User: A tryptophan sits on a strand of phosphohistidine phosphatase SixA, from a Chloroflexota bacterium, and a 65-residue minibinder is modelled against it.

Target sequence: MILYFFRHGDAEYQAGLSDHDRQLTPKGIFRTKNAAAVLKNLGIKPDYIFSSPRIRAKQTADILADTLGTSVEIRDELNFDFNLMLLHQLLKGKTTETKIMLVGHNPSMSEVVSQLTGTQIEMKKGGLARVDLITASSGMLVWLIAPKIFDAITKS

Starting binder: DDDIVIIEITVPPDDDDDDDKAEVVVIFVKLNDPSSKKLLKEILKAFNLTVTKTGSNGPRIVATV

A model of the two together, with the target as the first chain:
Amino acid sequence: MILYFFRHGDAEYQAGLSDHDRQLTPKGIFRTKNAAAVLKNLGIKPDYIFSSPRIRAKQTADILADTLGTSVEIRDELNFDFNLMLLHQLLKGKTTETKIMLVGHNPSMSEVVSQLTGTQIEMKKGGLARVDLITASSGMLVWLIAPKIFDAITKS
Amino acid sequence: DDDIVIIEITVPPDDDDDDDKAEVVVIFVKLNDPSSKKLLKEILKAFNLTVTKTGSNGPRIVATV
């Protein structure tokens, strides 16, 4: 089973908006589009895209989905309380050949990836980690890519 | 096909980036996958890097951009 952990892009505060309703900045949108284009050129198409209900995560997921051709499903498990047990809820009924993209928040995204892989990592906004599961609770960190890497690829 | 490549790329913080860390790590653990091989090739091209096989543990690249 292949898991793609995507931390939502850069987001701003606007007066009168709750935290839930915070939106991506123009930079967050642009960098997410760069990431999506790189992933498409690599032939990466997840079977599922799950997103936190927070608007900045949903916007991130929608950009990825539009380019990759996969629909978005909103999952409360990917909100701020995301953890390894809630990851198991998301994986129920999936097969070893299933590819799932998970769009969420820090610190929980970094903590779950670190717990799965035994590698202490920190994800950046708009960053992406690929984890190939070995068991239900352990996996191999295949790669960890910051948004500046996607930007560099699209500029070359 | 079980080759493991450890690639560490450090990217300085951008003035308009919300990240104040100077380090960005790219880790490749398994290269028997076509998409991961292609991603590595794109990264090497974008940063003008080459992979040189050294020692018994396979190639390792450490770069600062």

How do they meet?

Expert: The target's Trp143 touches binder Leu39 and hydrogen bonds with binder Ser36. The binder's helix also covers target Leu42, Ile149 and Ile153, while its acidic loops reach lysines and Arg130. Every structure and outcome here is computed, not measured.

User: What does the first trial, Val29Lys in the binder's second strand, do?

Expert: It ranks about level with the start, which remains the reference, meaning the best design so far. Valine only grazes target Val142. Lysine pairs backbones with it and leans on target Met140, but binder Lys30 loses Met140, so the gains and losses may cancel.

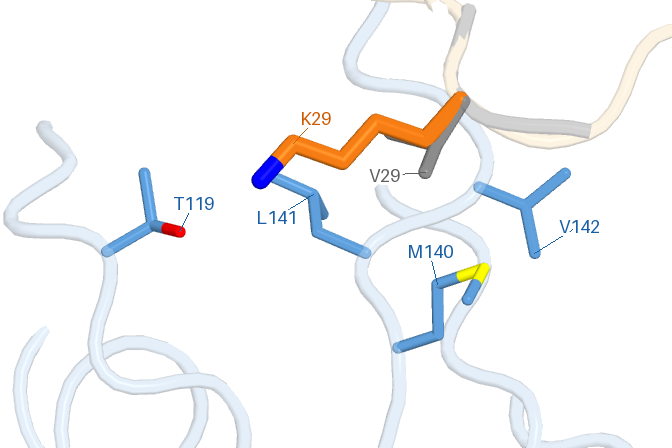
Val29Lys near target Met140, Leu141 and Val142, with the old side chain gray, the new one orange and target residues blue. These views use one predicted model apiece and draw its polar contacts as dashes; the text follows the consensus of the predictions, so the two can differ.

User: And Val25Ile + Phe28His + Asn32Val + Ile43Val?

Expert: This ranks higher and becomes the reference. On the strand, Ile25 reaches target Lys148 and Ile149, where valine just brushed Leu144. Phe28 made little contact, whereas His28 lies against target Leu141 and Leu144, hydrogen bonding to the backbone of Leu141 and pairing backbones with Leu144. Loop residue Val32 gains target Val142, while helix residue Val43 loosens from Ile149. A better fit along the strand is plausible, but no single edit can take the credit.

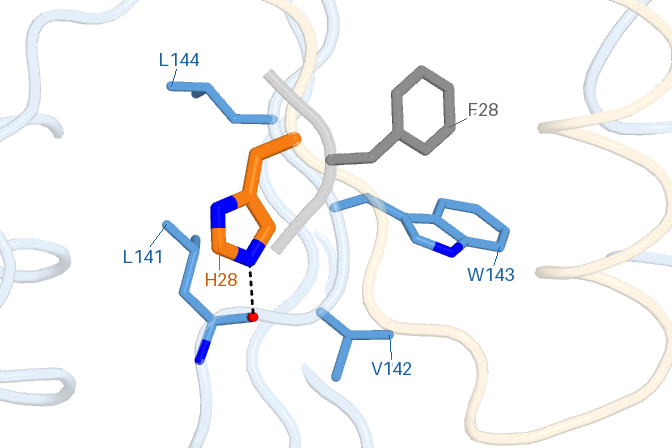
Phe28His beside target Leu141, Val142, Trp143 and Leu144, with the old binder laid onto the new pose.

User: What about Asp14Asn + Ile25Pro + Val43Glu + Ala46Lys?

Expert: The design ranks far lower, with no reliably predicted complex. In the reference, Asp14 forms salt bridges with target Arg31 and Lys148, which neutral asparagine cannot. Proline removes a backbone NH from the strand, and the helix edits put charges near target Ile149, Ala152 and Ile153. Any of these could contribute.

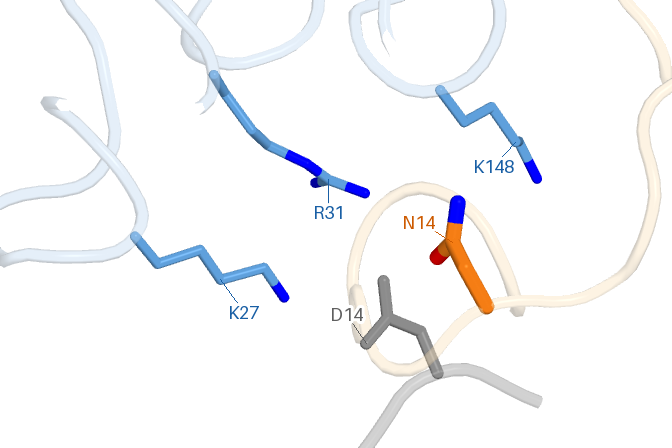
Asp14Asn with target Lys27, Arg31 and Lys148.

User: How does Pro12Leu + Asp16Glu + Lys30Gln + Ser36Tyr fare?

Expert: Far lower than the reference, and its placement is uncertain. Beforehand, Pro12 skims target Lys148, Asp16 pairs with Lys27, Lys30 lies along Met140 and Val142, and Ser36 bonds to Trp143. Tyrosine may crowd the serine's spot, though this trial cannot separate the edits.

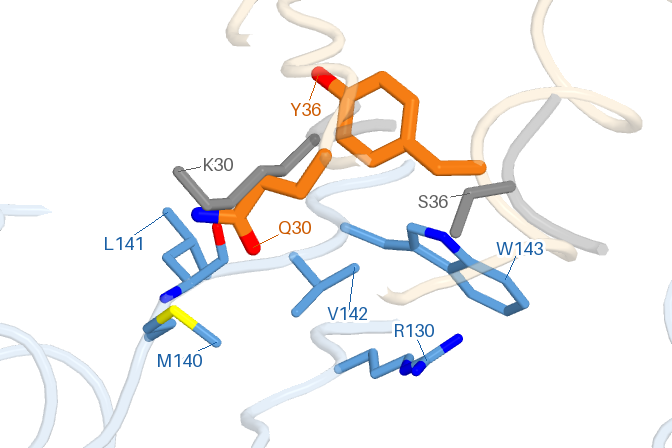
Lys30Gln + Ser36Tyr near target Arg130, Met140, Val142 and Trp143, with the variant laid onto the earlier pose.

User: What happens with Glu42Asp, in the helix?

Expert: The ranking holds steady. The shorter acid still touches target Ile153. Binder Lys38 loses its hydrogen bond to the backbone of target Asn41, at no apparent cost.

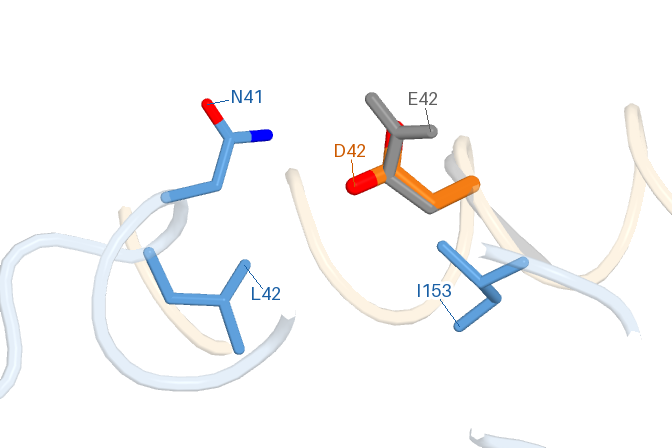
Glu42Asp with target Asn41, Leu42 and Ile153.

User: And Lys30Leu?

Expert: It ranks about the same. Leucine keeps lysine's contacts with target Met140 and Val142, including the backbone pairing, so the charge seems dispensable.

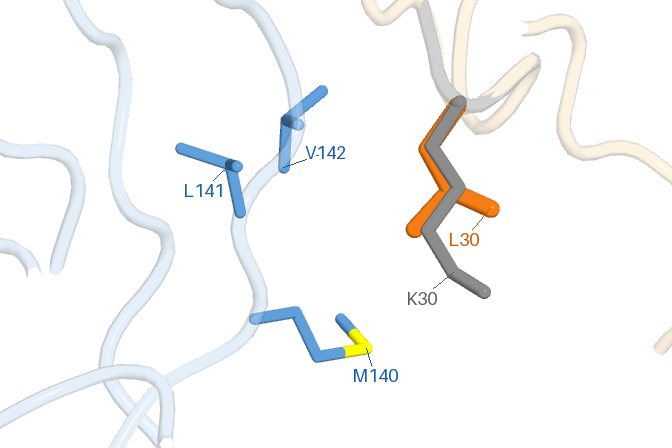
Lys30Leu with target Met140, Leu141 and Val142.

User: What does Val29Ile do?

Expert: It ranks higher and is carried forward. Like valine, isoleucine lightly touches target Val142 and Trp143, and it also reaches Ile145. Its extra carbon may fill a little nonpolar space, though the change in contact is small.

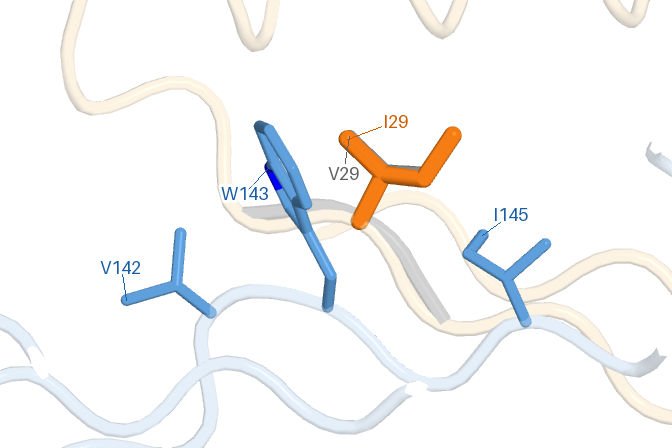
Val29Ile with target Val142, Trp143 and Ile145.

User: How about Asp1Ser?

Expert: The rank is essentially unchanged. Neither residue at this end of the binder makes lasting contact with the target.

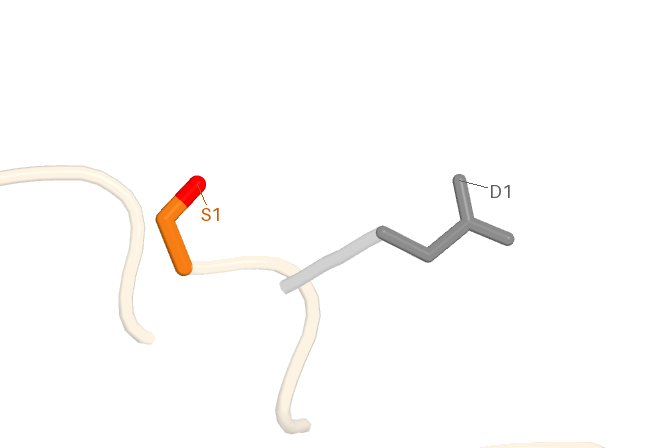
Asp1Ser, with the old binder laid onto the new pose and no target residue close enough to draw.

User: And Glu42Leu?

Expert: It comes out level, so glutamate stays. Leucine rests on target Ile153 as the acid does, and binder Lys38 gains a hydrogen bond to target Asn41. A greasier side chain brings no evident reward here.

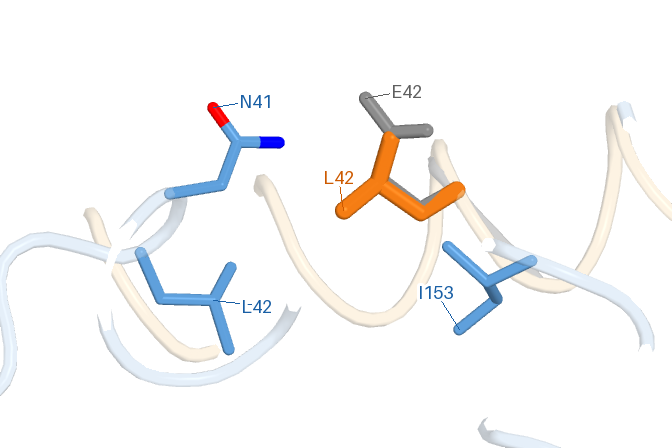
Glu42Leu with target Asn41, Leu42 and Ile153.

User: What comes of Pro12Leu + Asp14Met + Ile29Ala + Glu42Ser?

Expert: That set ranks far lower, and the binder shifts. Leu12, Met14 and Ala29 all lose steady contact, including the aspartate's salt bridges to target Lys27, Arg31 and Lys148, while Ser42 keeps Ile153. Binder Ile25 and Ile27 slip off target Lys148 and Ile149, and new contacts elsewhere do not compensate. Lost charge pairing and lost packing are both possible causes.

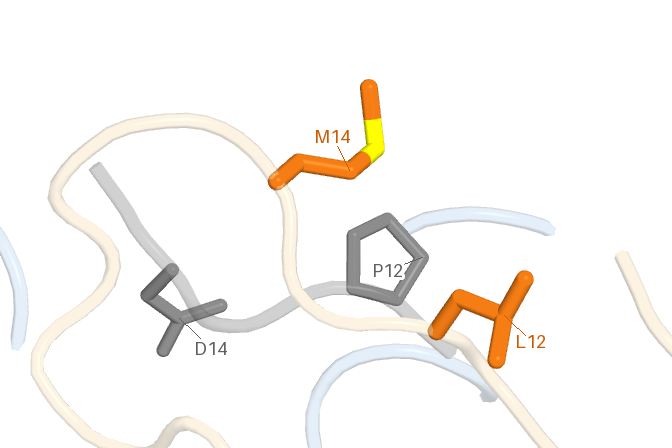
Asp14Met + Pro12Leu, with the old binder laid onto the new pose and no target residue close enough to draw.

User: What about Ser36Trp?

Expert: On its own, it ranks far lower and leaves no trustworthy pose. Serine hydrogen bonds to target Trp143, and a large ring probably cannot fit in its place. That would also account for the earlier set containing tyrosine here.

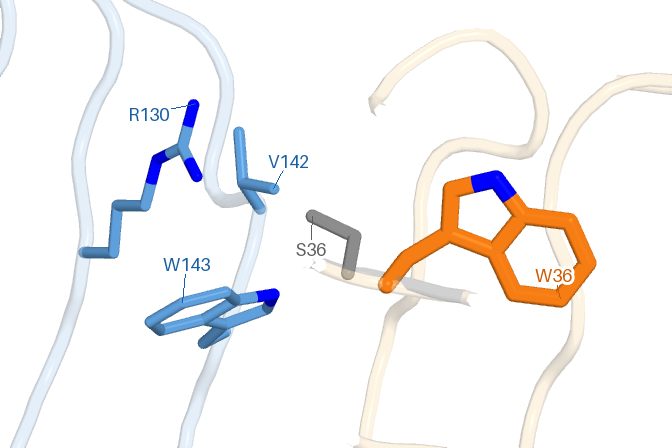
Ser36Trp with target Arg130, Val142 and Trp143.

User: And Val11Phe, in the first strand?

Expert: Phenylalanine ranks higher, giving a new reference. Valine hardly reaches target Lys148, whereas the ring lies against both Lys148 and Ile149. Binder Ile25 gains target Ala146, although Asp14 loses its salt bridge to Arg31. The likely benefit is covering the isoleucine and the lysine's hydrocarbon stem.

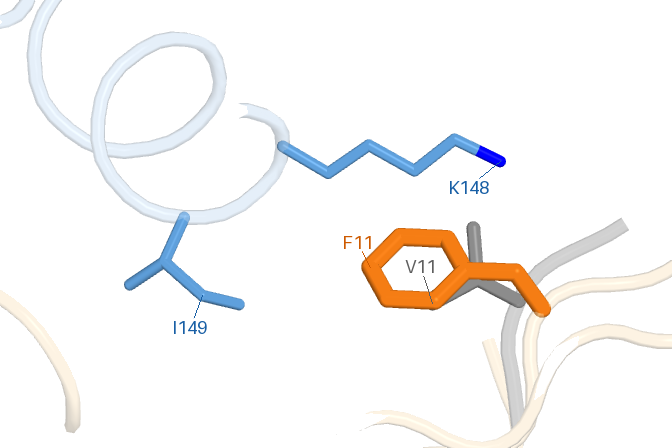
Val11Phe with target Lys148 and Ile149.

User: How does Ile27Val do?

Expert: It ranks neither higher nor lower. Valine still meets target Ile149, so the smaller branched side chain seems sufficient.

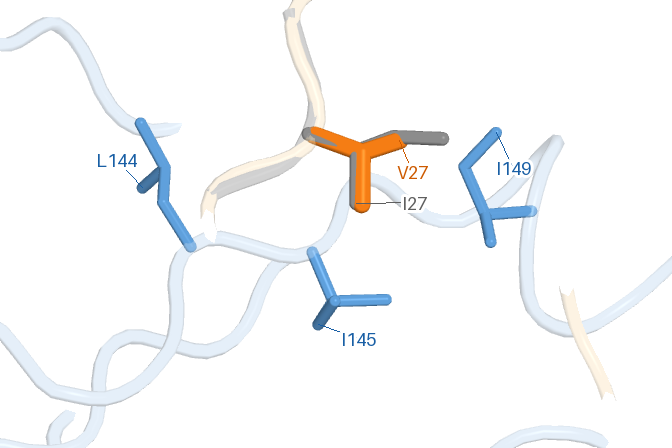
Ile27Val with target Leu144, Ile145 and Ile149.

User: And Lys30Arg?

Expert: The result is a near tie. Arginine preserves the packing against target Met140 and Val142 and the backbone pairing. As with leucine, the side chain's tip appears to matter little.

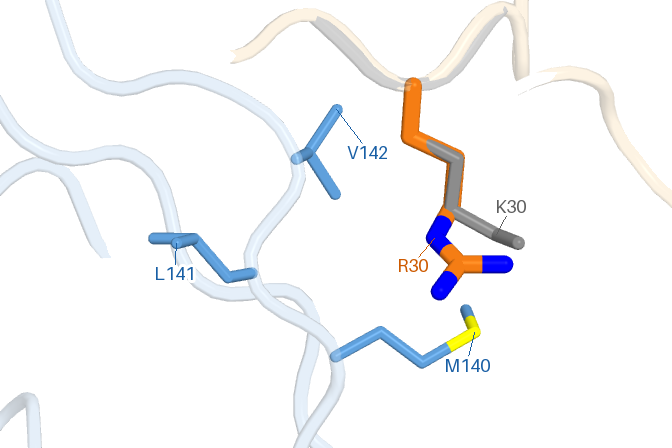
Lys30Arg with target Met140, Leu141 and Val142.

User: What does Ile29Asn + Lys38His + Glu42Val + Val43Tyr do?

Expert: It ranks far lower, and the prediction cannot place the binder with confidence. In the reference, Ile29 sits against target Ile145, Lys38 meets Asn41 and Leu42, Glu42 touches Ile153, and Val43 skims Ile149 and Ile153. A polar asparagine or bulky tyrosine may suit this nonpolar patch poorly, but neither is tested alone.

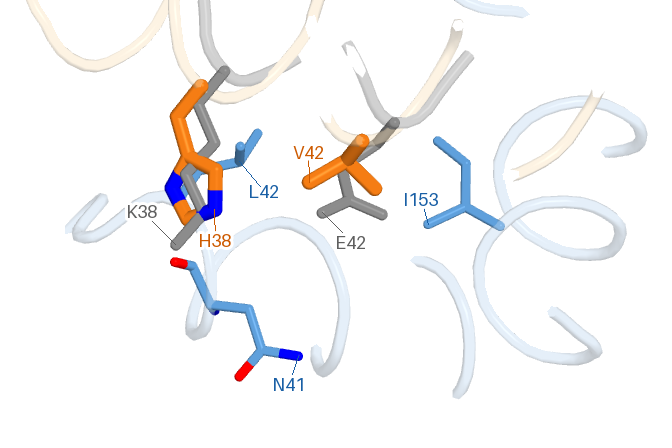
Lys38His + Glu42Val with target Asn41, Leu42 and Ile153.

User: And Thr54Pro?

Expert: There is no real change in rank. This binder loop position has no lasting target contact with either residue.

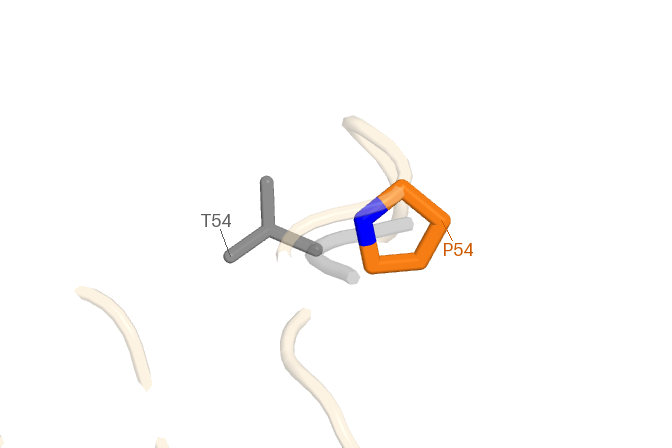
Thr54Pro, with no target residue close enough to draw.

User: What about Glu42Leu with Phe11 now in place?

Expert: Again it ranks alongside the reference. Leucine keeps target Ile153, and binder Lys38 adds packing and a hydrogen bond with target Asn41, without apparent benefit.

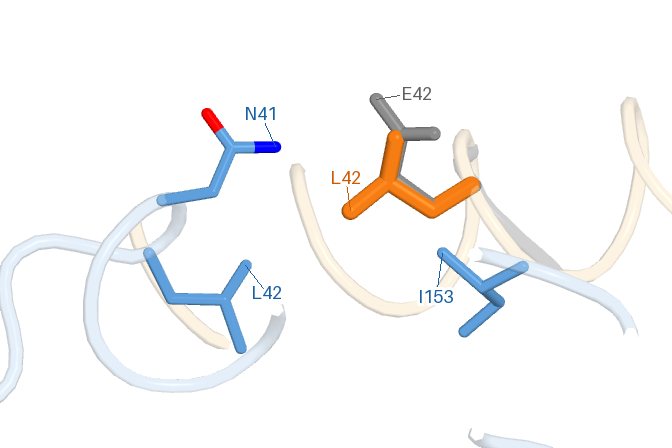
Glu42Leu with target Asn41, Leu42 and Ile153.

User: And Ser35Ala, in the helix?

Expert: The ranking stays put. Both residues brush target Leu42, Ile44 and Trp143. Only serine grazes Arg130, so its hydroxyl seems to add little.

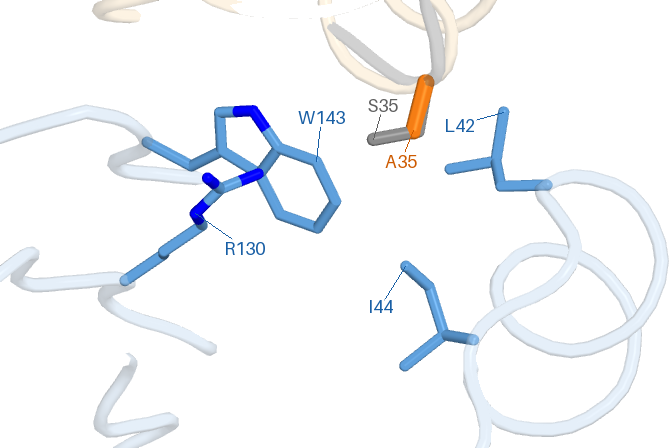
Ser35Ala with target Leu42, Ile44, Arg130 and Trp143.

User: Which design comes out best overall?

Expert: The one carrying Val11Phe + Val25Ile + Phe28His + Val29Ile + Asn32Val + Ile43Val. It ranks far higher than the start, with a confidently predicted interface.

Final binder: DDDIVIIEITFPPDDDDDDDKAEVIVIHIKLVDPSSKKLLKEVLKAFNLTVTKTGSNGPRIVATV

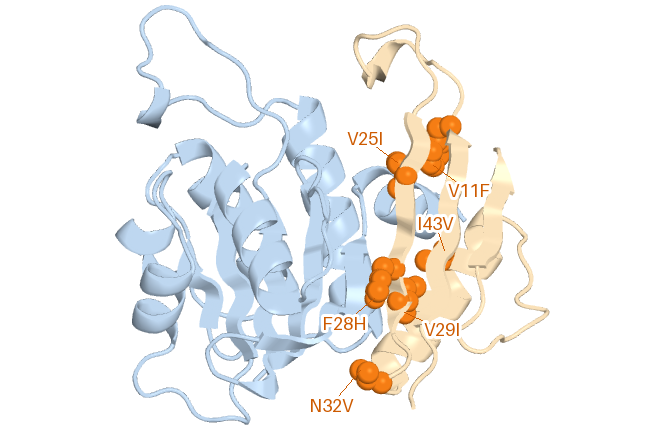
The whole final complex, with the target pale blue, the binder pale orange and side chains that differ from the start as orange spheres.

User: So what does this target want from a binder?

Expert: The predictions favor a strand paired with the target's, through binder His28 and Lys30 against target Leu144 and Val142, with nonpolar side chains around it. The clearest gains are binder Phe11 over target Lys148 and Ile149, and Ile29 beside Ile145. Binder Ile25, His28 and Val32 add contacts, but are supported only as a group with Val43.

On the helix, the models favor small, hydrogen-bonding Ser36 at target Trp143. Binder Leu39, Ala46 and Phe47 cover the neighboring nonpolar surface, though none is varied alone. Acids line the rim, with binder Asp14, Asp17 and Glu23 meeting target Lys148, and Asp33 meeting Arg130.

Binder positions 27, 30, 35 and 42 accept the single edits tried. The clearest thing to avoid is bulk at position 36. Proline at 25, a tiny or short polar residue at 29, charge or bulk at 43, charge at 46 and loss of the acid at 14 are also suspect, but only from combined edits.